# Side-chain replacements in a minibinder for the copper chaperone PCu(A)C

The starting design is an 82-residue helical minibinder that lays its first two helices against PCu(A)C, a copper chaperone from Pseudomonadota.

Target sequence: MRRFLFGLTALTMASGPALAGTISAGDGWFRALPGDLPAAGYVVLRNSGKTAVALTGAQSSACPTLMLHMTHQMDGMMHMMEVPKVEIAPGATLNLAPGGYHLMCMKPTLKPGTTVPVNLTFSDGTSLAVNFAVRNAQGK

Starting binder sequence: EFEFEYQDFDSISDLAAFLLNLGQGLFYEYDLSEENIKKFSKLGSSFLEKWKKGSKSKRKELQKEFFSEFKKLLEEIKKENQ

Backbone model:
């Protein structure tokens, strides 16, 4: 009697951005230093909606503590401070990049050449899973 | 040219971010030996751990010690990259 449906769902290679509500994201990346030194995470977020939405948090199993940070220059010295949220205006792009806002991964378990998921949370109650490539200290 | 200055930190997060930027600068500017990579990693990790546990006065002492030890390491790195 016929009916074995091996429904092998084709692996969808999503090359496009991930979406949560009105927020889309490109691929992220971590800069990993040697040992258990902190790592920085970067990603580009776009708000295609008509209202502001804030990035409020991030979580990953590779980061026991994962925080949102801002780099700030004052008196010729760089200061970094934890921030509770970063607002993304309607139609705007938030670029978490070196020298600005970034994610800080404390006591990371990040191996260069791998990819780890990061869950981003937003003020509208949505969340978005984004793949972060792990690069070495040179950003490679 | 790679440069840095003594600074105070308001939180463990600020210290961690500082070490991240310091490491990025080193790895961008110099070709580090395995020995120097290990020295930087150990110096940074030790500083983070002790600073987290320390009182305000102890943290100030730890910061002075770190900057002194890092200056020594930086001179070794510079000599190896001449």
């Amino acid at each position: 009697m016929r009916r074995f449906l091996f429904g092998l769902t084709a692996l969808t290679m999503a090359s496009g951005p991930a979406l949560a509500g009105t927020i889309s994201a490109g691929d992220g990346w971590f800069r990993a230093l040697p040992g258990d030194l902190p790592a920085a995470g970067y990603v580009v977020l776009r708000n295609s909606g008509k209202t502001a939405v804030a990035l409020t948090g991030a979580q990953s199993s590779a980061c026991p503590t994962l925080m949102l940070h801002m780099t700030h220059q004052m008196d010729g010295m760089m200061h970094m401070m934890e921030v509770p949220k970063v607002e993304i205006a309607p139609g705007a792009t938030l670029n978490l990049a070196p020298g600005g806002y970034h994610l800080m991964c404390m006591k990371p378990t990040l191996k260069p050449g791998t990819t780890v998921p990061v869950n981003l949370t937003f003020s509208d109650g949505t969340s978005l899973a984004v793949n972060f490539a792990v690069r070495n200290a040179q950003g490679k | 040219e790679f440069e840095f200055e003594y600074q105070d930190f308001d939180s463990i997060s600020d210290l961690a971010a500082f070490l991240l930027n310091l490491g990025q600068g080193l790895f961008y500017e110099y070709d580090l030996s395995e020995e120097n990579i290990k020295k930087f990693s150990k110096l940074g990790s030790s500083f983070l751990e002790k600073w987290k546990k320390g009182s305000k006065s102890k943290r100030k002492e730890l910061q002075k010690e770190f900057f002194s030890e890092f200056k020594k390491l930086l001179e070794e790195i510079k000599k190896e990259n001449q």

Helix 1 crosses the target's strands. Its Ser13, Ala16, Ala17 and Asn21 rest on target methionines, Leu20 sits against target Pro38, Ala39, Ala40 and Met104, and Gln24 hydrogen-bonds to target Tyr42. Helix 2 follows the target loop containing Pro34, Asp36 and Leu37.

All structures and outcomes here are computed predictions about the interface, untested by experiment. Each step makes replacements in the parent, the best binder so far.

## Step 1: Leucine 20 to threonine

The first replacement puts threonine in place of Leu20, which contacts target Pro38, Ala39, Ala40 and Met104. The variant scores far below the parent and cannot be placed reliably on the target. Threonine is shorter, more polar and less suited to a helix, so it probably leaves this nonpolar patch unfilled.

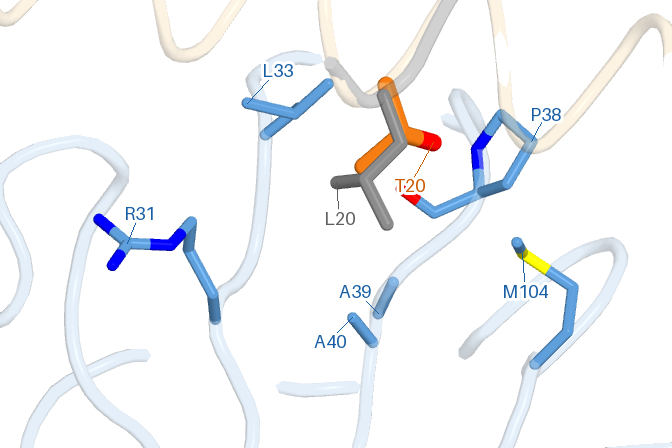
Leucine 20 to threonine, overlaid on the parent's pose, with the old side chain gray, the new one orange, and target residues including Pro38, Ala40 and Met104 blue. In every panel, a dashed line is a polar contact in that particular model; the text follows the consensus of the predictions, so the two can differ.

## Step 2: Glutamate 5 to tyrosine and glycine 44 to tryptophan

Aromatic residues replace Glu5, a loop residue that grazes target Met77, and Gly44, which grazes target Leu37 from helix 2. The calculation strongly disfavors the pair, and no dependable binding mode emerges. Tryptophan may crowd the target loop, although the two effects cannot be separated.

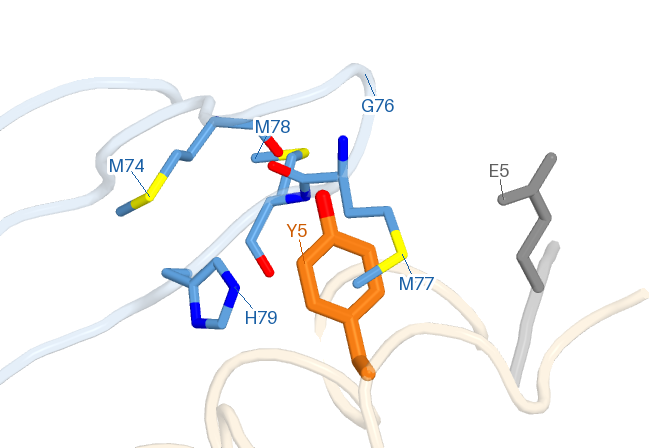
Glutamate 5 to tyrosine, overlaid on the parent's pose near target Met77, Met78 and His79.

## Step 3: Leucine 48 to methionine

Leu48 of helix 2, in light contact with target Leu37 and Pro38, becomes methionine. The modelled interface improves, and this variant becomes the parent. Met48 touches the same residues just as lightly, while binder Asn21 gains a hydrogen bond to target Thr71. A flexible side chain may let the helices settle differently, but the local contacts do not explain the gain.

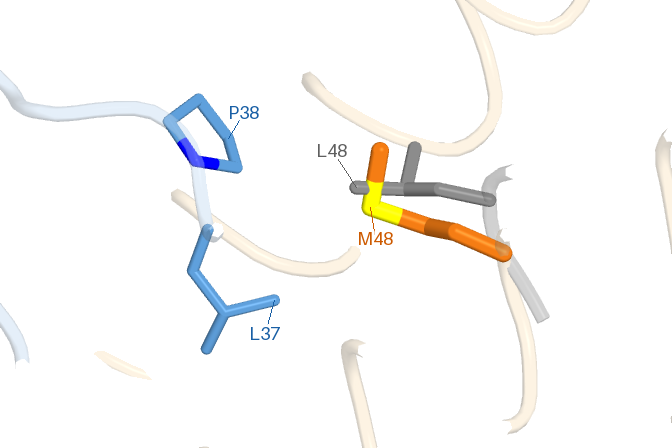
Leucine 48 to methionine beside target Leu37 and Pro38.

## Step 4: Alanine 16 to asparagine and glycine 44 to methionine

Asparagine replaces Ala16, which lies against target Pro38 and Met106, and methionine replaces Gly44 beside target Leu37. This combination scores far below the parent, with its position on the target uncertain. Either a polar group among nonpolar neighbors or added bulk beside the loop could be responsible.

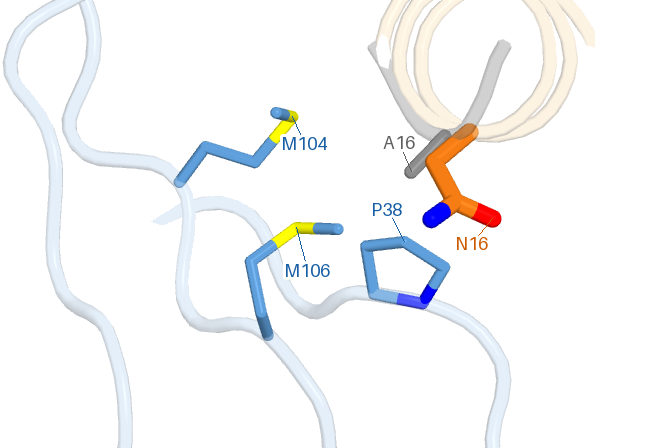
Alanine 16 to asparagine with target Pro38, Met104 and Met106.

## Step 5: Glutamine 24 to glutamate and tyrosine 28 to asparagine

In helix 1, Gln24, which contacts target Ala40 and hydrogen-bonds to Tyr42, becomes glutamate, and Tyr28, which has no consistent partner, becomes asparagine. The variant scores about level with the parent, which is retained.

Glu24 keeps the hydrogen bond and forms a salt bridge with target Arg31, which Asn28 also brushes. Binder Ala17 gains contact with target Met80. The new charge pair may only repay the cost of displacing water from the charged groups.

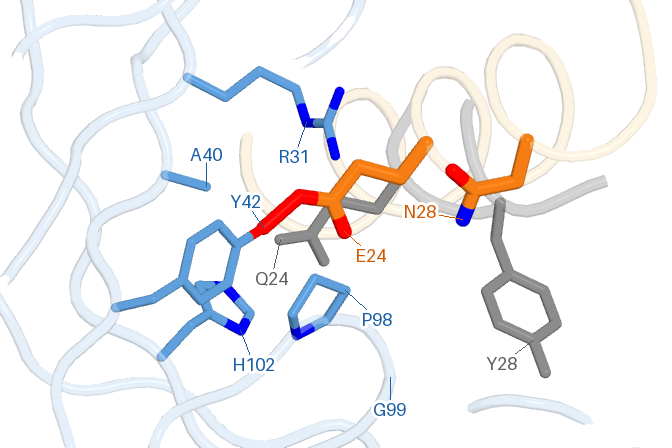
Glutamine 24 to glutamate and tyrosine 28 to asparagine near target Arg31, Ala40 and Tyr42.

## Step 6: Serine 45 to alanine

Ser45 of helix 2, a hydrogen-bond partner of target Asp36, is changed to alanine. The modelled interface deteriorates sharply, and the binder has no well-defined placement. Because only a hydroxyl is removed, its bond to the carboxylate probably anchors helix 2 to the target loop.

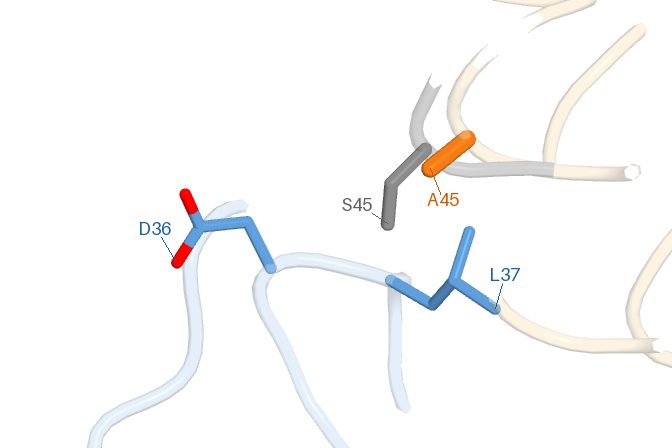
Serine 45 to alanine beside target Asp36 and Leu37.

## Step 7: Glycine 44 to methionine

Methionine now replaces Gly44, at the edge of target Leu37, with no accompanying change. It is heavily disfavored by the calculation, which finds no convincing complex. This replacement is therefore enough to account for step 4. The absence of a side chain seems to let helix 2 approach the loop closely.

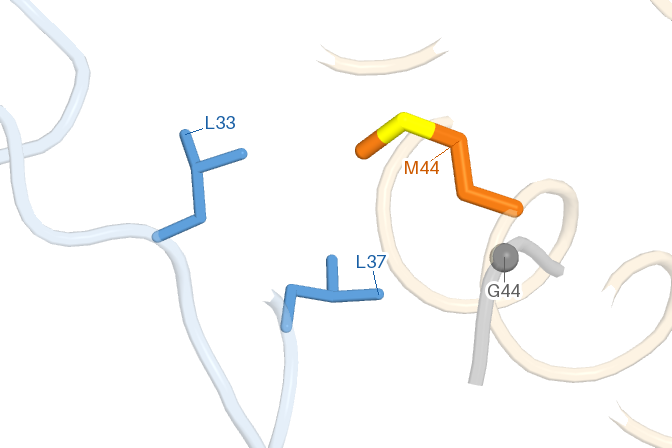
Glycine 44 to methionine with target Leu33 and Leu37.

## Step 8: Leucine 20 to phenylalanine

Phenylalanine takes the place of Leu20 against target Pro38, Ala39, Ala40 and Met104. The variant scores below the parent.

The ring keeps those contacts and also reaches target Arg31 and Leu33. Elsewhere, binder Ser13 gains a hydrogen bond to target His69, but binder Phe27 loses target Arg31, binder Ile37 loses target Ala137 and Gln138, and binder Lys52 nears the like charge of target Lys107. The larger side chain apparently fits at the expense of the surrounding interface.

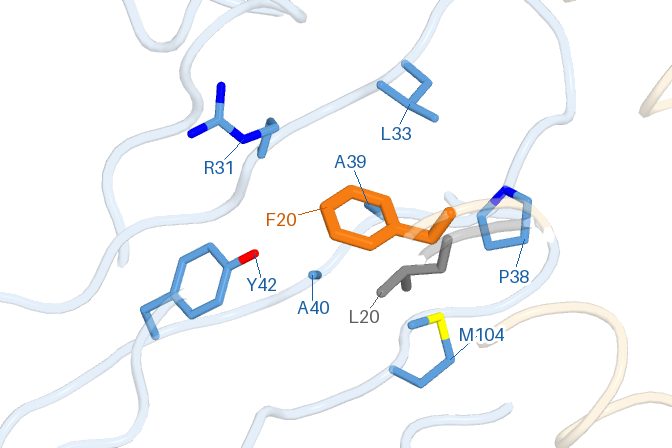
Leucine 20 to phenylalanine among target Arg31, Leu33, Pro38, Ala40 and Met104.

## Step 9: Leucine 32 to tyrosine

Leu32, a loop residue that makes a backbone hydrogen bond with target Gln138, becomes tyrosine. The calculation strongly disfavors the change and leaves the binding mode unresolved. A backbone bond needs no particular side chain, so that contact alone does not explain the loss. Tyrosine may distort the loop linking the two binding helices.

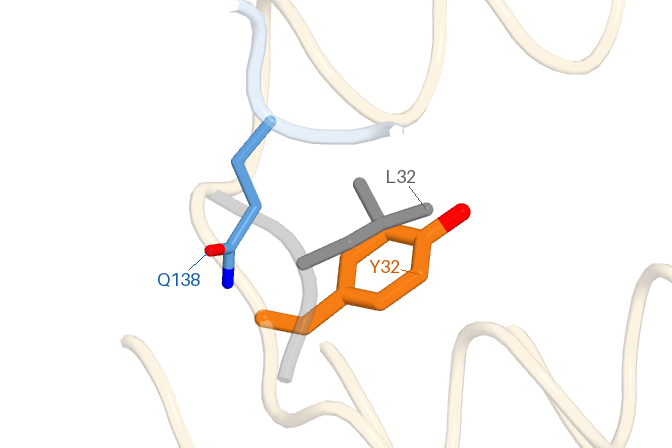
Leucine 32 to tyrosine near target Gln138.

## Step 10: Asparagine 21 to leucine

Leucine replaces Asn21 of helix 1, which hydrogen-bonds to target Thr71 and lies against Met80. The modelled interface deteriorates. Leu21 meets target Met78 and Met80, but its side chain cannot form a hydrogen bond, and nonpolar contact seems an insufficient substitute even among methionines.

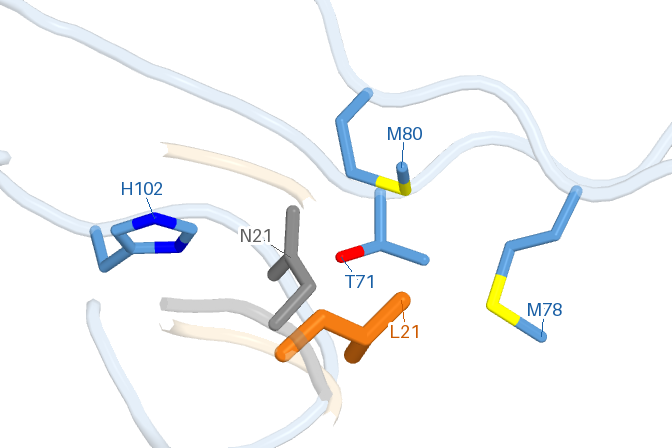
Asparagine 21 to leucine with target Thr71, Met78 and Met80.

## Step 11: Alanine 17 to glycine and glycine 44 to aspartate

Ala17, resting on target His69 and Met104, becomes glycine, while Gly44, near target Leu37, becomes aspartate. The pair scores far below the parent and yields no trustworthy placement. Glycine removes a methyl contact and may loosen helix 1, and aspartate adds charge and bulk where space appears limited. Either could suffice.

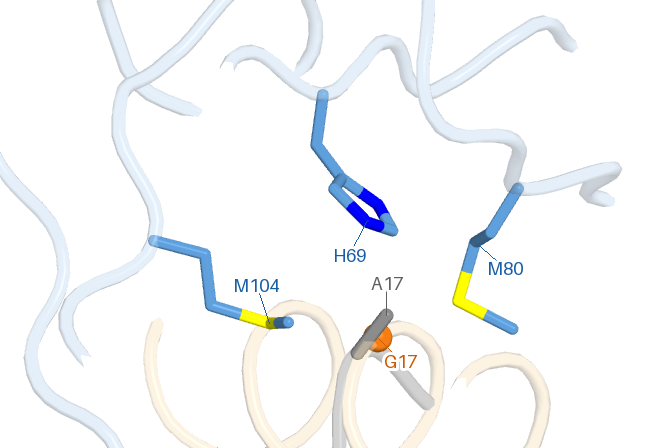
Alanine 17 to glycine, overlaid on the parent's pose with target His69, Met80 and Met104.

## Step 12: Glutamine 24 to tyrosine and leucine 74 to lysine

Tyrosine replaces Gln24, the neighbor of target Ala40 and Tyr42, and lysine replaces Leu74 in helix 3, which makes no lasting target contact. The variant is disfavored by the calculation.

Tyr24 leans on target Arg31 without the hydrogen bond to Tyr42, Lys74 stays off the target, and packing shifts elsewhere. The missing bond is a plausible cause, although lysine could also disturb the binder's own fold.

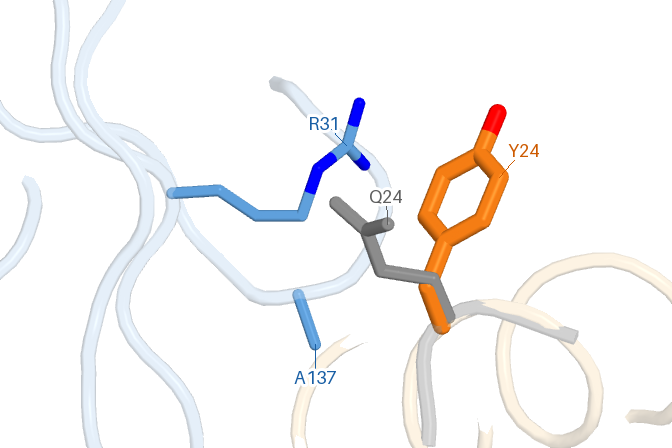
Glutamine 24 to tyrosine near target Arg31 and Ala137, with the parent overlaid on the new pose.

## Step 13: Serine 13 to phenylalanine and leucine 20 to phenylalanine

Phenylalanine replaces both Ser13, which skims target Met67, Met104 and Met106, and Leu20, on the patch around target Ala39. The modelled interface deteriorates severely, leaving no reliable arrangement of the chains. Phe20 alone is less damaging, which suggests that the ring at position 13 adds crowding along helix 1.

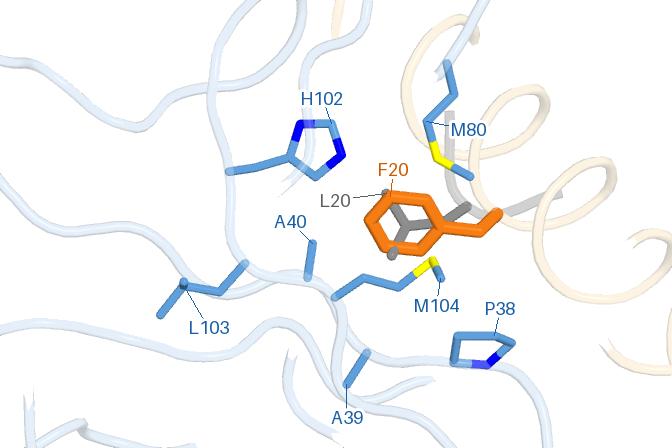
Leucine 20 to phenylalanine with target Pro38, Ala39, Ala40, Met80 and Met104.

## Step 14: Alanine 16 to asparagine and tyrosine 28 to asparagine

Asparagine replaces both Ala16, against target Pro38 and Met106, and Tyr28, which lacks a steady partner. The variant scores far above the parent and takes its place, carrying Met48 forward.

Asn16 keeps alanine's contacts and adds target Met104, while Asn28 hydrogen-bonds to target Arg31. Binder Leu20, Gln24 and Phe27 gain contact with target Leu33, Arg31 and Pro34, respectively. Some contacts lapse, and binder Asn21 trades its hydrogen bond to target Thr71 for one to the Met78 backbone.

Fuller packing and a new polar link may together seat helix 1 better. Neither replacement is tested alone, so the credit belongs to the pair, although each has appeared earlier in a combination that brought no gain.

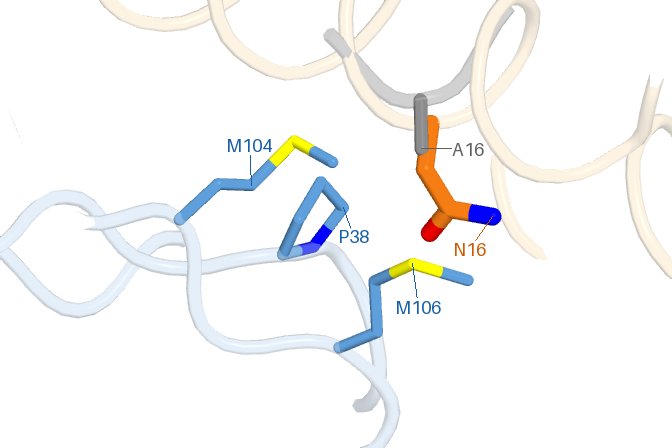
Alanine 16 to asparagine beside target Pro38, Met104 and Met106.

## Step 15: Alanine 17 to glutamate and glutamine 24 to glutamate

Glutamate replaces Ala17, which lies on target Met80 and Met104, and Gln24, which touches target Arg31 and bonds to Tyr42. The calculation strongly disfavors the pair.

Glu17 hydrogen-bonds to target His69, and Glu24 adds a salt bridge to target Arg31. However, the binder shifts, and its Asn16, Leu20 and Phe27 lose target Met104, Leu33 and Pro34, respectively. A long, charged side chain among the methionines may displace helix 1.

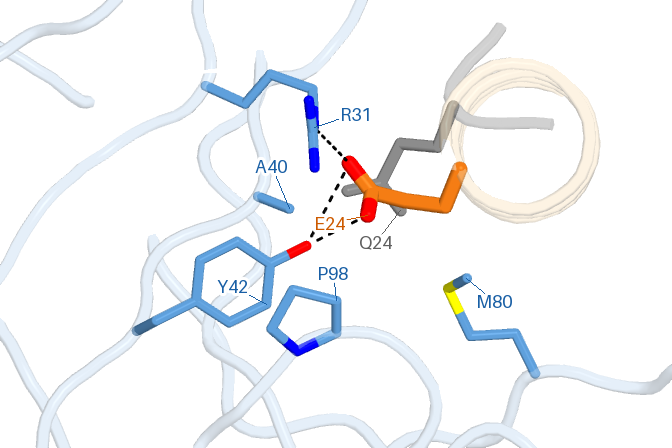
Glutamine 24 to glutamate with target Arg31, Ala40 and Tyr42.

## Step 16: Glutamate 3 to alanine and leucine 19 to arginine

Glu3, in a loop brushing target Met77, becomes alanine, and Leu19, in glancing contact with target Leu33, Leu37 and Pro38, becomes arginine. The result scores far below the parent, and its orientation on the target is uncertain. Arginine may bring an unpaired charge into nonpolar surroundings, though its effect is not isolated.

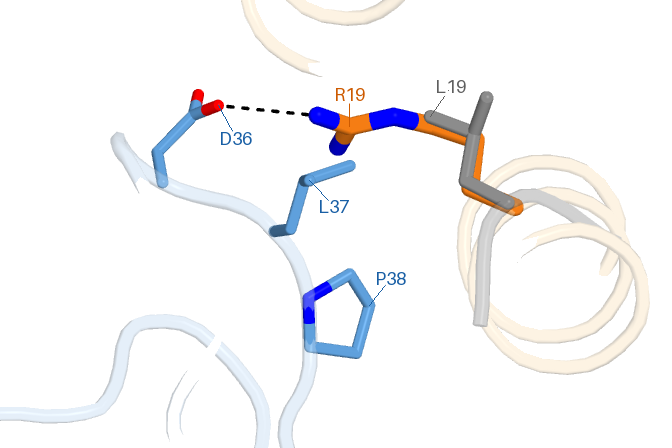
Leucine 19 to arginine near target Asp36, Leu37 and Pro38.

## Step 17: Asparagine 21 to glycine

Glycine replaces Asn21, which contacts target Met78 and Met80 and bonds to the Met78 backbone. The modelled interface deteriorates. Gly21 retains only faint contact with those methionines. As with leucine, the lost hydrogen bond is a likely cause, here compounded by reduced packing.

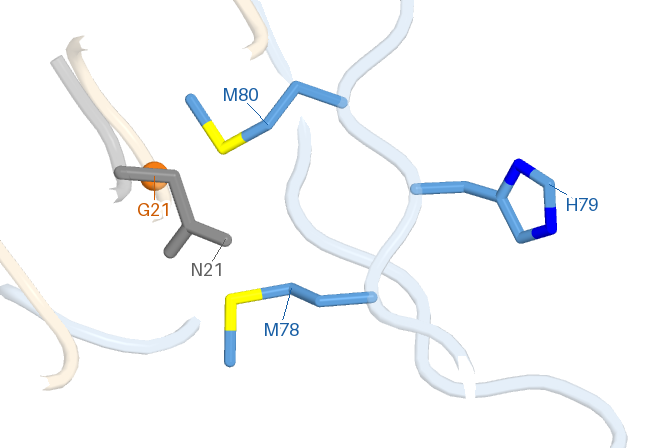
Asparagine 21 to glycine beside target Met78, His79 and Met80.

## Step 18: Asparagine 21 to glycine and glutamine 24 to glutamate

Asn21, against target Met78 and Met80, again becomes glycine, while Gln24, beside target Arg31 and Tyr42, becomes glutamate. The variant scores below the parent. Glu24 keeps the bond to target Tyr42 and pairs with Arg31, but Gly21 only grazes target Met80, and binder Leu20 loses that methionine. The salt bridge apparently cannot compensate for the missing asparagine.

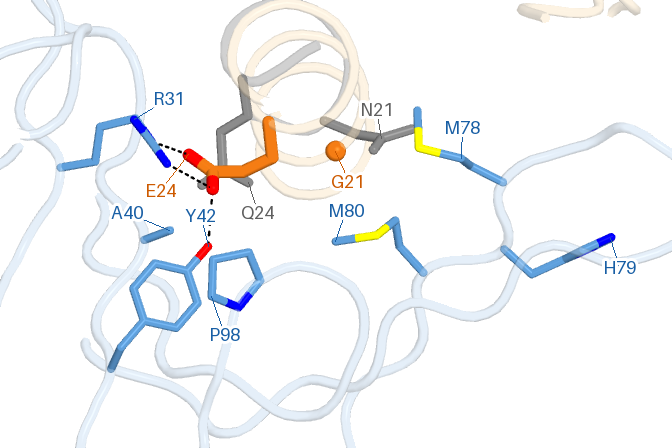
Asparagine 21 to glycine and glutamine 24 to glutamate with target Arg31, Tyr42, Met78 and Met80.

## Step 19: Alanine 17 to glutamate

Glutamate alone replaces Ala17 against target Met80 and Met104. It is strongly disfavored by the calculation, enough to account for step 15.

Glu17 keeps those contacts and hydrogen-bonds to target His69, Thr71 and His102, while binder Glu49 approaches the like charge of target Asp36. Burying a carboxylate beside methionines probably costs more than the new bonds return, and the repulsion may add to that cost.

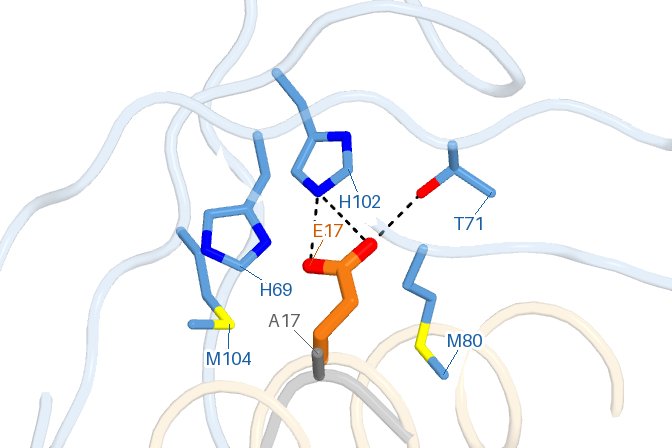
Alanine 17 to glutamate among target His69, Thr71, Met80, His102 and Met104.

## The final design and what the target asks of a binder

The best design is that of step 14, which scores far above the start and has a confidently predicted interface. It carries leucine 48 to methionine, alanine 16 to asparagine and tyrosine 28 to asparagine.

Final binder sequence: EFEFEYQDFDSISDLNAFLLNLGQGLFNEYDLSEENIKKFSKLGSSFMEKWKKGSKSKRKELQKEFFSEFKKLLEEIKKENQ

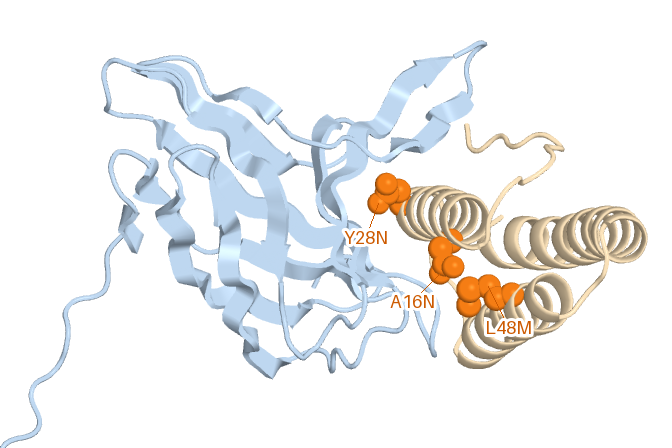
The final complex, with the target pale blue, the binder pale orange, and side chains that differ from the start as orange spheres.

Along helix 1, the predictions favor closely sized side chains over the target's methionine-rich strands. Leucine suits position 20 better than a smaller polar or larger aromatic residue, and position 17 favors the small, uncharged alanine. Around these, neutral amides are favored: Asn21 bonds to the backbone of target Met78, Gln24 bonds to target Tyr42, and the jointly introduced Asn16 and Asn28 meet target Met104 and Arg31, respectively.

Against the target loop from Leu33 to Pro38, binder Phe27, Ile37 and Phe40 supply nonpolar contacts, although none is varied here. The predictions favor methionine at position 48, a serine hydroxyl at 45 for target Asp36, glycine at 44, and leucine at 32 in the binder's connecting loop.

They argue against bulk at position 44, a carboxylate at 17, and loss of the hydrogen-bonding groups at 21 and 45. Paired replacements also cast doubt on a large ring at 13 or 24 and a positive charge at 19. On this surface, an added salt bridge or hydrogen bond does not by itself improve predicted binding, and seems useful only when the surrounding fit is preserved.